Engineer: How does the starting design sit? It is a 65-residue minibinder, and its target is a protease inhibitor I42 family protein from Euryarchaeota, possibly just one domain.

Target: MLGAMLLLSGCTTQPAGTPTATPTATPMPTTAVPTTTVPINMTDFDVYNETANNTTATIPLGSGGLMVRLIENPSTGYSWNATVTSGLTIVDDAFEQNPASQGMAGAPGTHYWILSGTAAGQQKFSAIYMRPWENVTGTEDTFVLNILVE

Starting binder: QPPYYYFDFGGVKFELPEPVEFDESFKEKLKKIYIFFKKKGNLELLYKVLSFRIYRYIRRLRRRQ

Structure prediction before any mutation:
Amino acid sequence: MLGAMLLLSGCTTQPAGTPTATPTATPMPTTAVPTTTVPINMTDFDVYNETANNTTATIPLGSGGLMVRLIENPSTGYSWNATVTSGLTIVDDAFEQNPASQGMAGAPGTHYWILSGTAAGQQKFSAIYMRPWENVTGTEDTFVLNILVE
Amino acid sequence: QPPYYYFDFGGVKFELPEPVEFDESFKEKLKKIYIFFKKKGNLELLYKVLSFRIYRYIRRLRRRQ
Repeated sequence: MLGAMLLLSGCTTQPAGTPTATPTATPMPTTAVPTTTVPINMTDFDVYNETANNTTATIPLGSGGLMVRLIENPSTGYSWNATVTSGLTIVDDAFEQNPASQGMAGAPGTHYWILSGTAAGQQKFSAIYMRPWENVTGTEDTFVLNILVE
Repeated sequence: QPPYYYFDFGGVKFELPEPVEFDESFKEKLKKIYIFFKKKGNLELLYKVLSFRIYRYIRRLRRRQ
């Protein structure tokens, strides 16, 4: 019983479960911004593929974004040449190999674009599937997504 | 909940499901994205784009394992 006194002495005082300590922030660049933790998951972009051709999507002005993903096989020399109206910005784009075909030469993948709405109103994302060194002939595969920014 | 790993970039910590060594070419891509959004002042969208790029990088690694 007397040995329990030492255990009692050692076991008390601070309330448990109070989220009092802010974790020490990782060093940041010159201008301090509060430390923010961001989970990495598939982000909550609405994703549009070939089935959305000639349809309309809506995104909020400024903070909103959406993703277009189209099949692309760059080993053929073909790629999507995309343009947007002035109220949209392409904020990121890249080619992704299909995971099942990594290491396979000549396999197709997808090209994605992340778009931001920078002016309110009817906007448009347009893309043409072509070899960039060739002239447009009018026979190319095309994609259009109309985008209402509001 | 599993222990979290972090990647410090662009003034935030991205939570990773596993330890990852990002190659230099990928870090350069993230830096270019960061500079683009700093000029535009759209931090919310910046973090979504960075999070997506990091997520895709890790998925490619997992499928090669």

Analyst: It has no reliable pose on the target. Every structure and outcome here is computed from a model of the interface, not measured.

Engineer: The first round takes Phe52 to Met and Arg56 to His, both in the binder's second helix. What happens?

Analyst: The modelled interaction gets weaker. Neither version settles into a dependable pose, so contacts cannot explain why. The starting design stays.

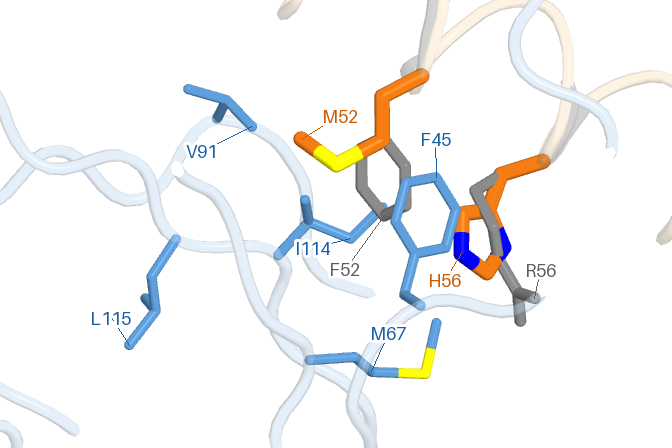
Phe52 to Met and Arg56 to His near target Phe45, Met67 and Val91, with old side chains gray, new ones orange and target residues blue. Here and below, any dashes link polar atoms that lie close in one sampled model; only those that persist from model to model count as bonds in the text.

Engineer: What about Asp8 to His in the first strand, with Arg53 to Glu in the second helix?

Analyst: The predicted interaction weakens. One negative charge goes and a positive one is reversed, but the pose remains too uncertain to interpret. Both swaps are dropped.

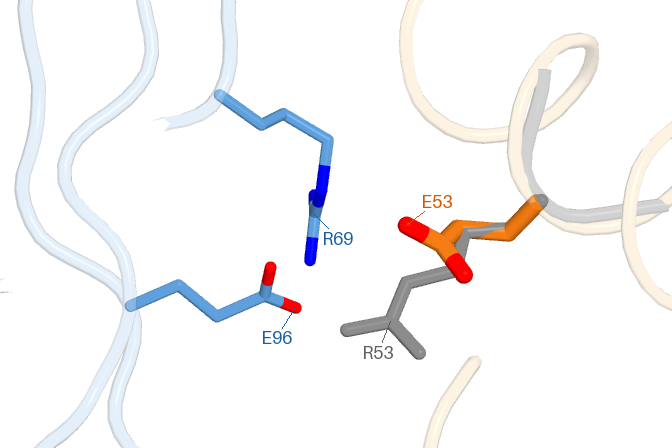
Arg53 to Glu, with target Arg69 and Glu96.

Engineer: And Phe37 to Leu in the first helix, with Phe52 to Tyr?

Analyst: The modelled interaction gets stronger, and a credible pose appears. Leu37 rests against target Val91, a natural pairing of greasy side chains. Tyr52 lies against target Met67, Glu96 and Tyr112 and hydrogen-bonds to Arg69 and Glu96, so its ring and hydroxyl suit a partly polar patch. Either swap could be responsible, and both enter the best design so far.

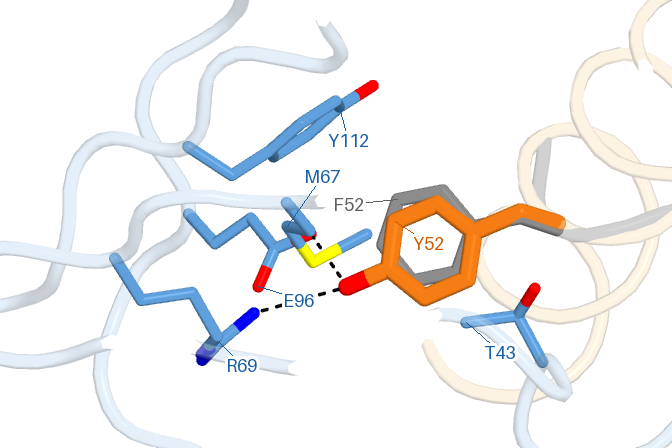
Phe52 to Tyr, with target Met67, Arg69, Glu96 and Tyr112.

Engineer: Next come Lys13 to Arg in the second strand, plus Ser51 to Ala and Arg59 to Glu in the second helix.

Analyst: Together they strengthen the predicted interaction. Arg13 keeps the backbone hydrogen bonds to target Thr36 and Val38, and its long side chain adds packing against Pro34 and Thr37. Ala51 gives up serine's hydrogen bond to the target's Pro39 backbone, while Glu59 loses a faint touch on target Pro99. The pose also shifts, so the credit is unclear. All three carry forward.

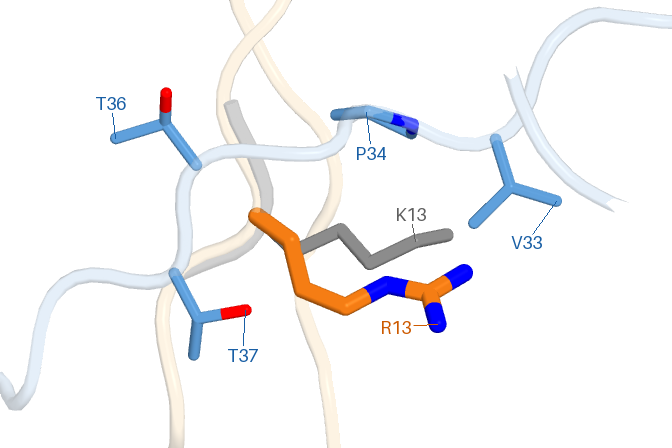
Lys13 to Arg, with target Pro34, Thr36 and Thr37.

Engineer: How about Phe14 to Arg in the second strand and Ile58 to Val in the second helix?

Analyst: The modelled interaction stays about the same. Phe14 packs against target Val38, whereas Arg14, in a shifted pose, meets Ile40 and forms a salt bridge with Asp44. The shorter Val58 loses a slight contact with target Ile40. Gains and losses may cancel, and neither swap is kept.

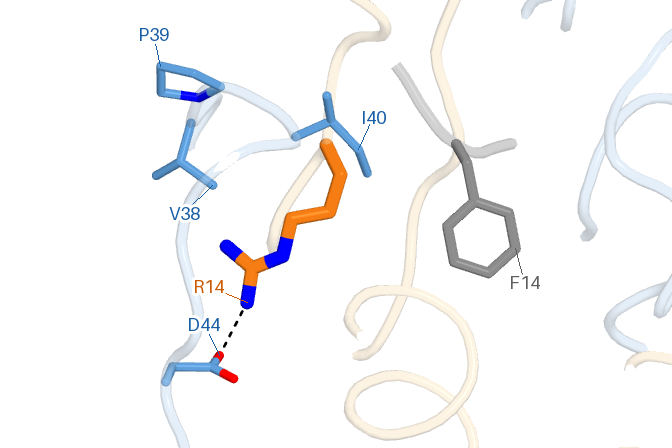
Phe14 to Arg, with target Val38, Ile40 and Asp44.

Engineer: Suppose Ile33 goes to Gly in the first helix, and Tyr52 to Met.

Analyst: The predicted interaction becomes much weaker, with no trustworthy pose left. Ile33 only grazes target Asp92, but glycine can loosen a helix. Methionine lacks the ring that Tyr52 sets against target Met67 and Tyr112, as well as its hydroxyl. Either change could matter, and both are discarded.

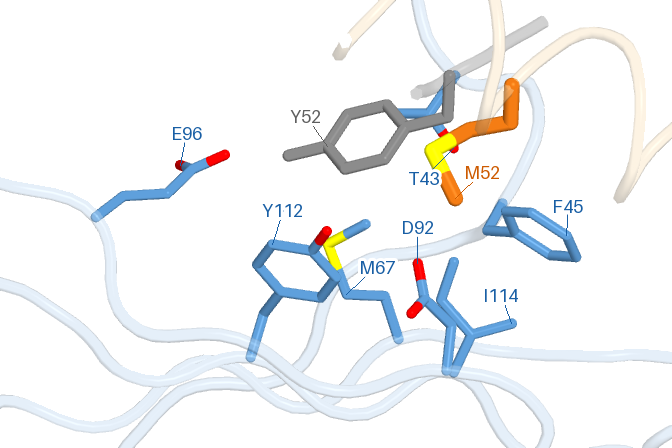
Tyr52 to Met, with target Met67, Glu96 and Tyr112.

Engineer: What follows from Leu37 back to Phe, with Leu45 to Tyr in the second helix?

Analyst: A far weaker modelled interaction, and the pose is lost. Both leucines lean on target Val91, and Leu45 also meets the target's Phe45 and Ser116. Larger rings may crowd this patch, so the leucines stay.

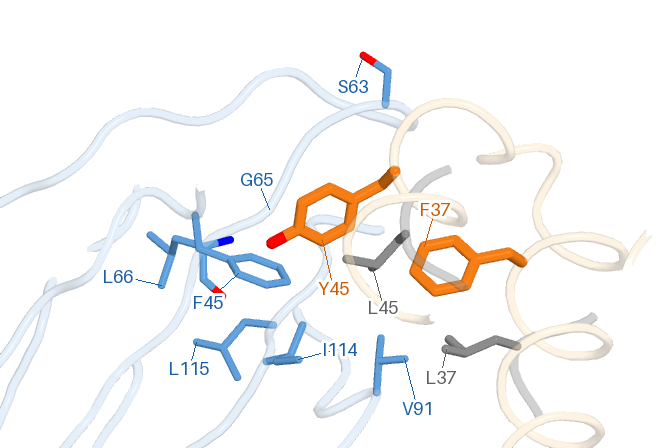
Leu45 to Tyr and Leu37 to Phe, with target Phe45 and Val91.

Engineer: And Val49 to Met with Arg56 to Tyr, both in the second helix?

Analyst: The predicted interaction weakens sharply, leaving no clear pose. Val49 fits against target Asp92 and Ile114, where methionine may be too long. Arg56 forms a salt bridge with target Glu96 and a hydrogen bond with Tyr112, and an uncharged tyrosine cannot replace that bridge. Neither swap is adopted.

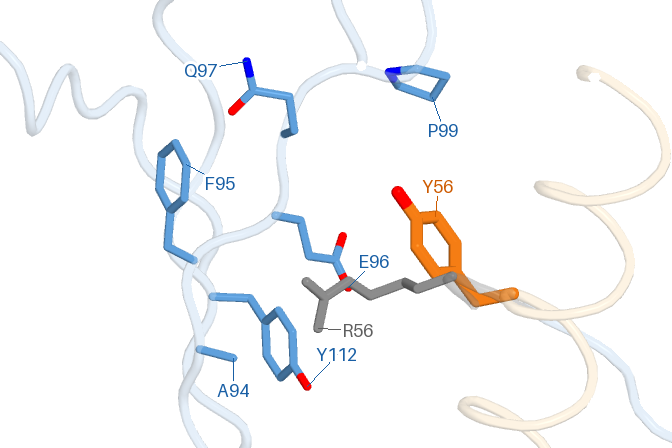
Arg56 to Tyr, with target Glu96 and Tyr112.

Engineer: Where do Asp8 to Tyr and Ala51 to Phe lead?

Analyst: To a much weaker modelled interaction, without a dependable pose. Asp8 lies against target Pro34, and Ala51 just brushes target Val38, Pro39 and Ile40. Light contact need not mean spare room, and a ring at 51 might push that target segment away. The effect of Tyr8 cannot be separated out, and both are rejected.

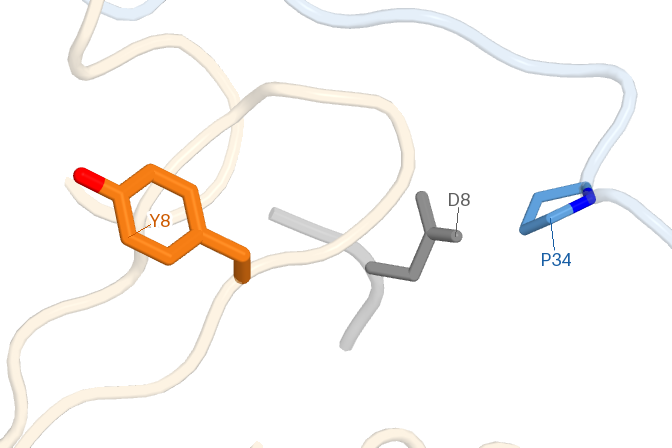
Asp8 to Tyr, with target Pro34.

Engineer: This round has Ile33 to Thr and Leu37 to Glu, in the first helix.

Analyst: The predicted interaction gets weaker. Thr33 loses the faint contact with target Asp92. Glu37 hardly reaches target Val91, and the binder's Phe36 comes off it too. A charged side chain probably suits that hydrophobic spot poorly. The best design so far stands.

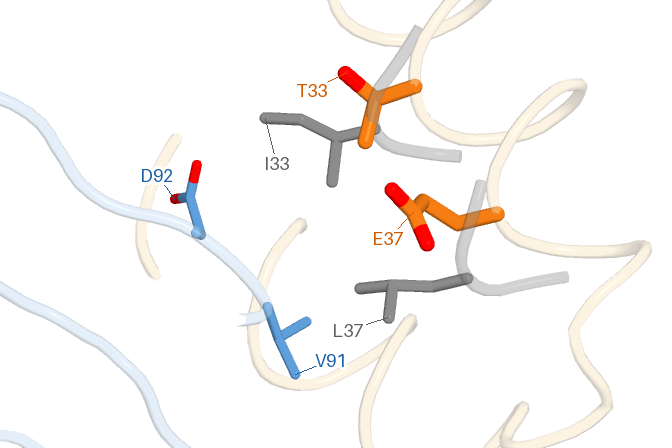
Leu37 to Glu and Ile33 to Thr, with target Val91 and Asp92.

Engineer: What does Lys39 to Pro do alone, in the first helix?

Analyst: It makes the modelled interaction stronger and is kept. Neither residue has a lasting contact with the target, but the binder's Tyr47 now packs against target Val38. Proline restricts the backbone and may adjust how the helices sit, though the contacts do not establish that.

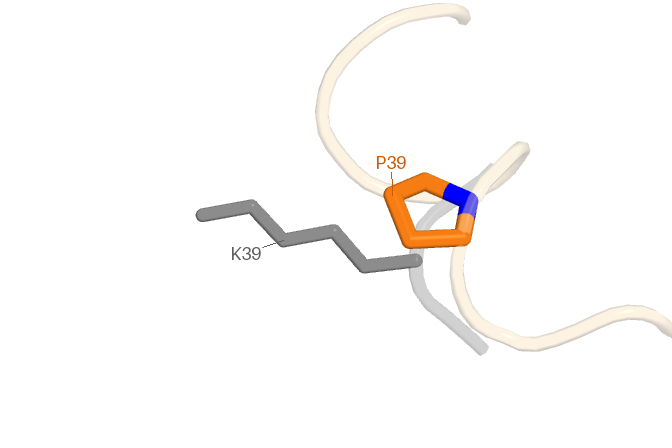
Lys39 to Pro, with no target residue close enough to draw.

Engineer: Then Pro17 to Lys, in the loop after the second strand, with Leu45 to Arg?

Analyst: The predicted interaction is far weaker, and no reliable pose remains. Pro17 only skims target Ile40, though it may stiffen the loop. Leu45 sits against target Gly64 and Val91, where a long, charged arginine is plausibly hard to accommodate. Both are dropped.

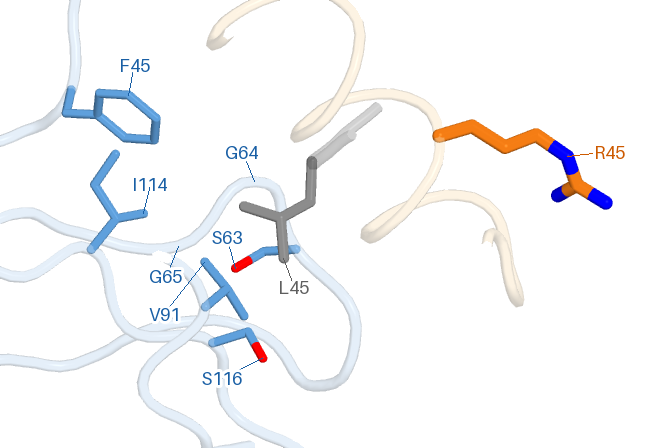
Leu45 to Arg, with target Gly64 and Val91.

Engineer: How do Phe14 to Ile, Phe36 to Asn in the first helix and Arg64 to Ile near the binder's end fare?

Analyst: They weaken the modelled interaction. As the pose shifts, Ile14 barely reaches target Val38, polar Asn36 gives up the packing against Val91, and Ile64 loses a light touch on Gln102. Losing both rings' hydrophobic contacts is a likely cause. None carries forward.

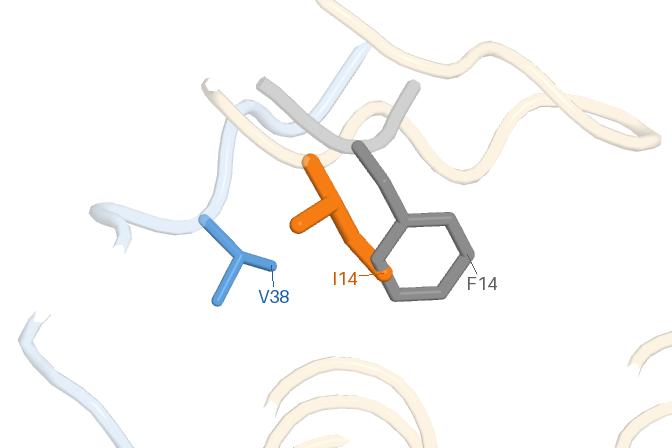
Phe14 to Ile, with target Val38.

Engineer: What about Val12 to Ile in the second strand, with Ile33 to Lys?

Analyst: The modelled interaction gets stronger. Ile12 keeps valine's packing against target Val38 but loses Thr36. Where Ile33 merely grazes target Asp92, Lys33 forms a salt bridge with it and hydrogen-bonds to the Val91 backbone. The pose shifts, and the binder's Glu44 gains a hydrogen bond to the target's Gly64 backbone. The charge pairing is a plausible contributor, though not isolated. Both swaps join the best design so far.

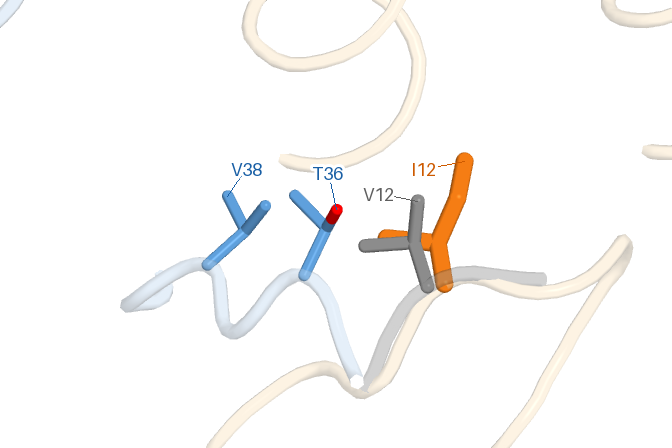
Val12 to Ile, with target Thr36 and Val38.

Engineer: And Leu16 to Lys, in the loop after that strand, with Lys33 to Arg?

Analyst: The predicted interaction becomes much weaker, and the pose dissolves. Leu16 covers target Ile40, a hydrophobic partner that lysine may suit poorly. Arginine keeps the charge at 33, but its broader tip might not reproduce lysine's bonds to target Val91 and Asp92. Neither is retained.

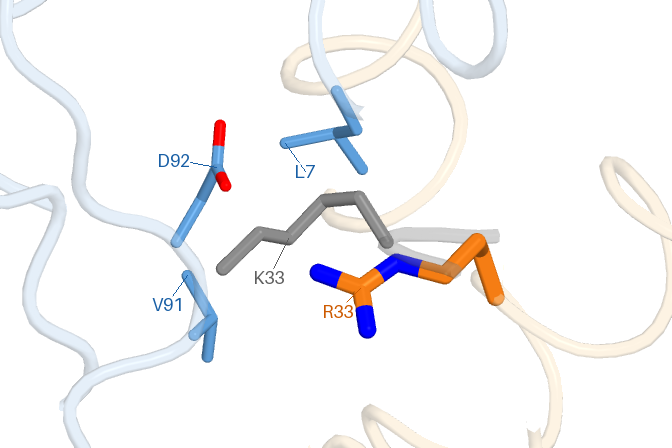
Lys33 to Arg, with target Val91 and Asp92.

Engineer: Now Ile12 goes back to Val, with Glu44 to Lys and Arg53 to Leu in the second helix.

Analyst: That leaves the modelled interaction far weaker. Val12 regains target Thr36, but Lys44 loses the hydrogen bond to the Gly64 backbone, and Leu53 cannot keep arginine's salt bridge with Asp92. The binder's Glu15 also loses its backbone pairing with target Ile40. These polar losses probably outweigh the new packing, and all three swaps are discarded.

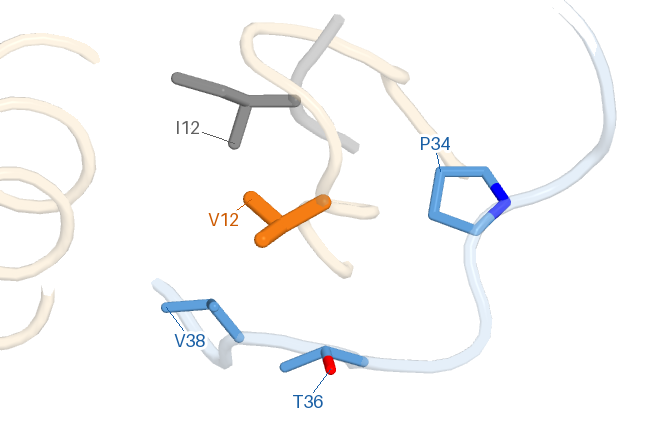
Ile12 to Val, with target Pro34, Thr36 and Val38.

Engineer: What happens with Ala51 back to Ser and Tyr52 back to Phe?

Analyst: The predicted interaction is essentially unchanged, although the pose shifts. Ser51, like alanine, only brushes the target around Pro39. Phe52 keeps the packing against target Met42, Met67 and Tyr112 but loses the hydrogen bonds to Arg69 and Glu96. That suggests the ring matters more than the hydroxyl here. Ala51 and Tyr52 stay.

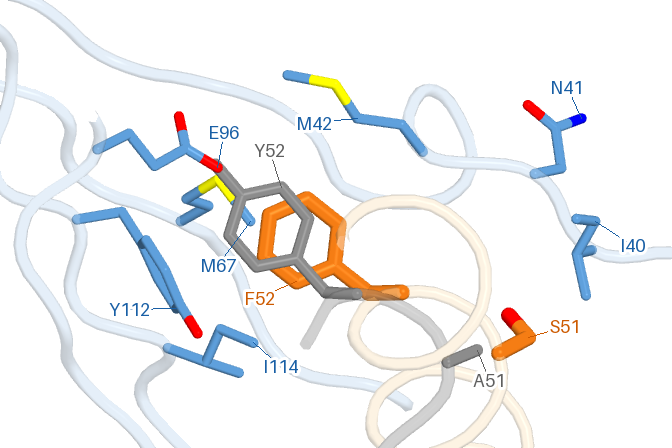
Tyr52 to Phe and Ala51 to Ser, with target Ile40, Met67, Glu96 and Tyr112.

Engineer: Which design is best overall?

Analyst: The one carrying Ile12, Arg13, Lys33, Leu37, Pro39, Ala51, Tyr52 and Glu59. Its modelled interaction is far stronger than the starting design's, and its interface is predicted with confidence.

Final binder: QPPYYYFDFGGIRFELPEPVEFDESFKEKLKKKYIFLKPKGNLELLYKVLAYRIYRYIERLRRRQ

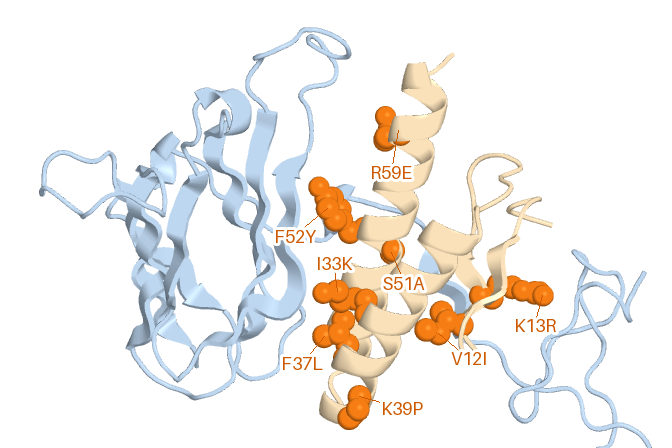
The whole final complex, with the target pale blue, the binder pale orange and side chains that differ from the start as orange spheres.

Engineer: So what does this target want from a binder?

Analyst: The predictions favor a strand that pairs its backbone with target Thr36, Val38 and Ile40 through binder positions 13 and 15, with hydrophobic residues at 12, 14 and 16 covering Val38 and Ile40. Against target Val91 they favor the binder's Phe36, Leu37 and Leu45, and against target Ile114 a compact Val49. Binder position 52 suits an aromatic ring facing target Met42, Met67 and Tyr112.

They also favor positive charges near the target's acids, with binder Lys33 and Arg53 at Asp92 and binder Arg56 at Glu96. The binder's Asn42 and Glu44 hydrogen-bond to the target loop from Gly62 to Gly64. Position 51 is best left small, and proline at 39 helps in the model without touching the target.

The predictions argue against rings or charges in place of binder Leu37 and Leu45, lysine at 16, bulk at 49 or 51, and removing the salt bridges. Most of those swaps come in combination, so the pattern is firmer than the verdict on any single one.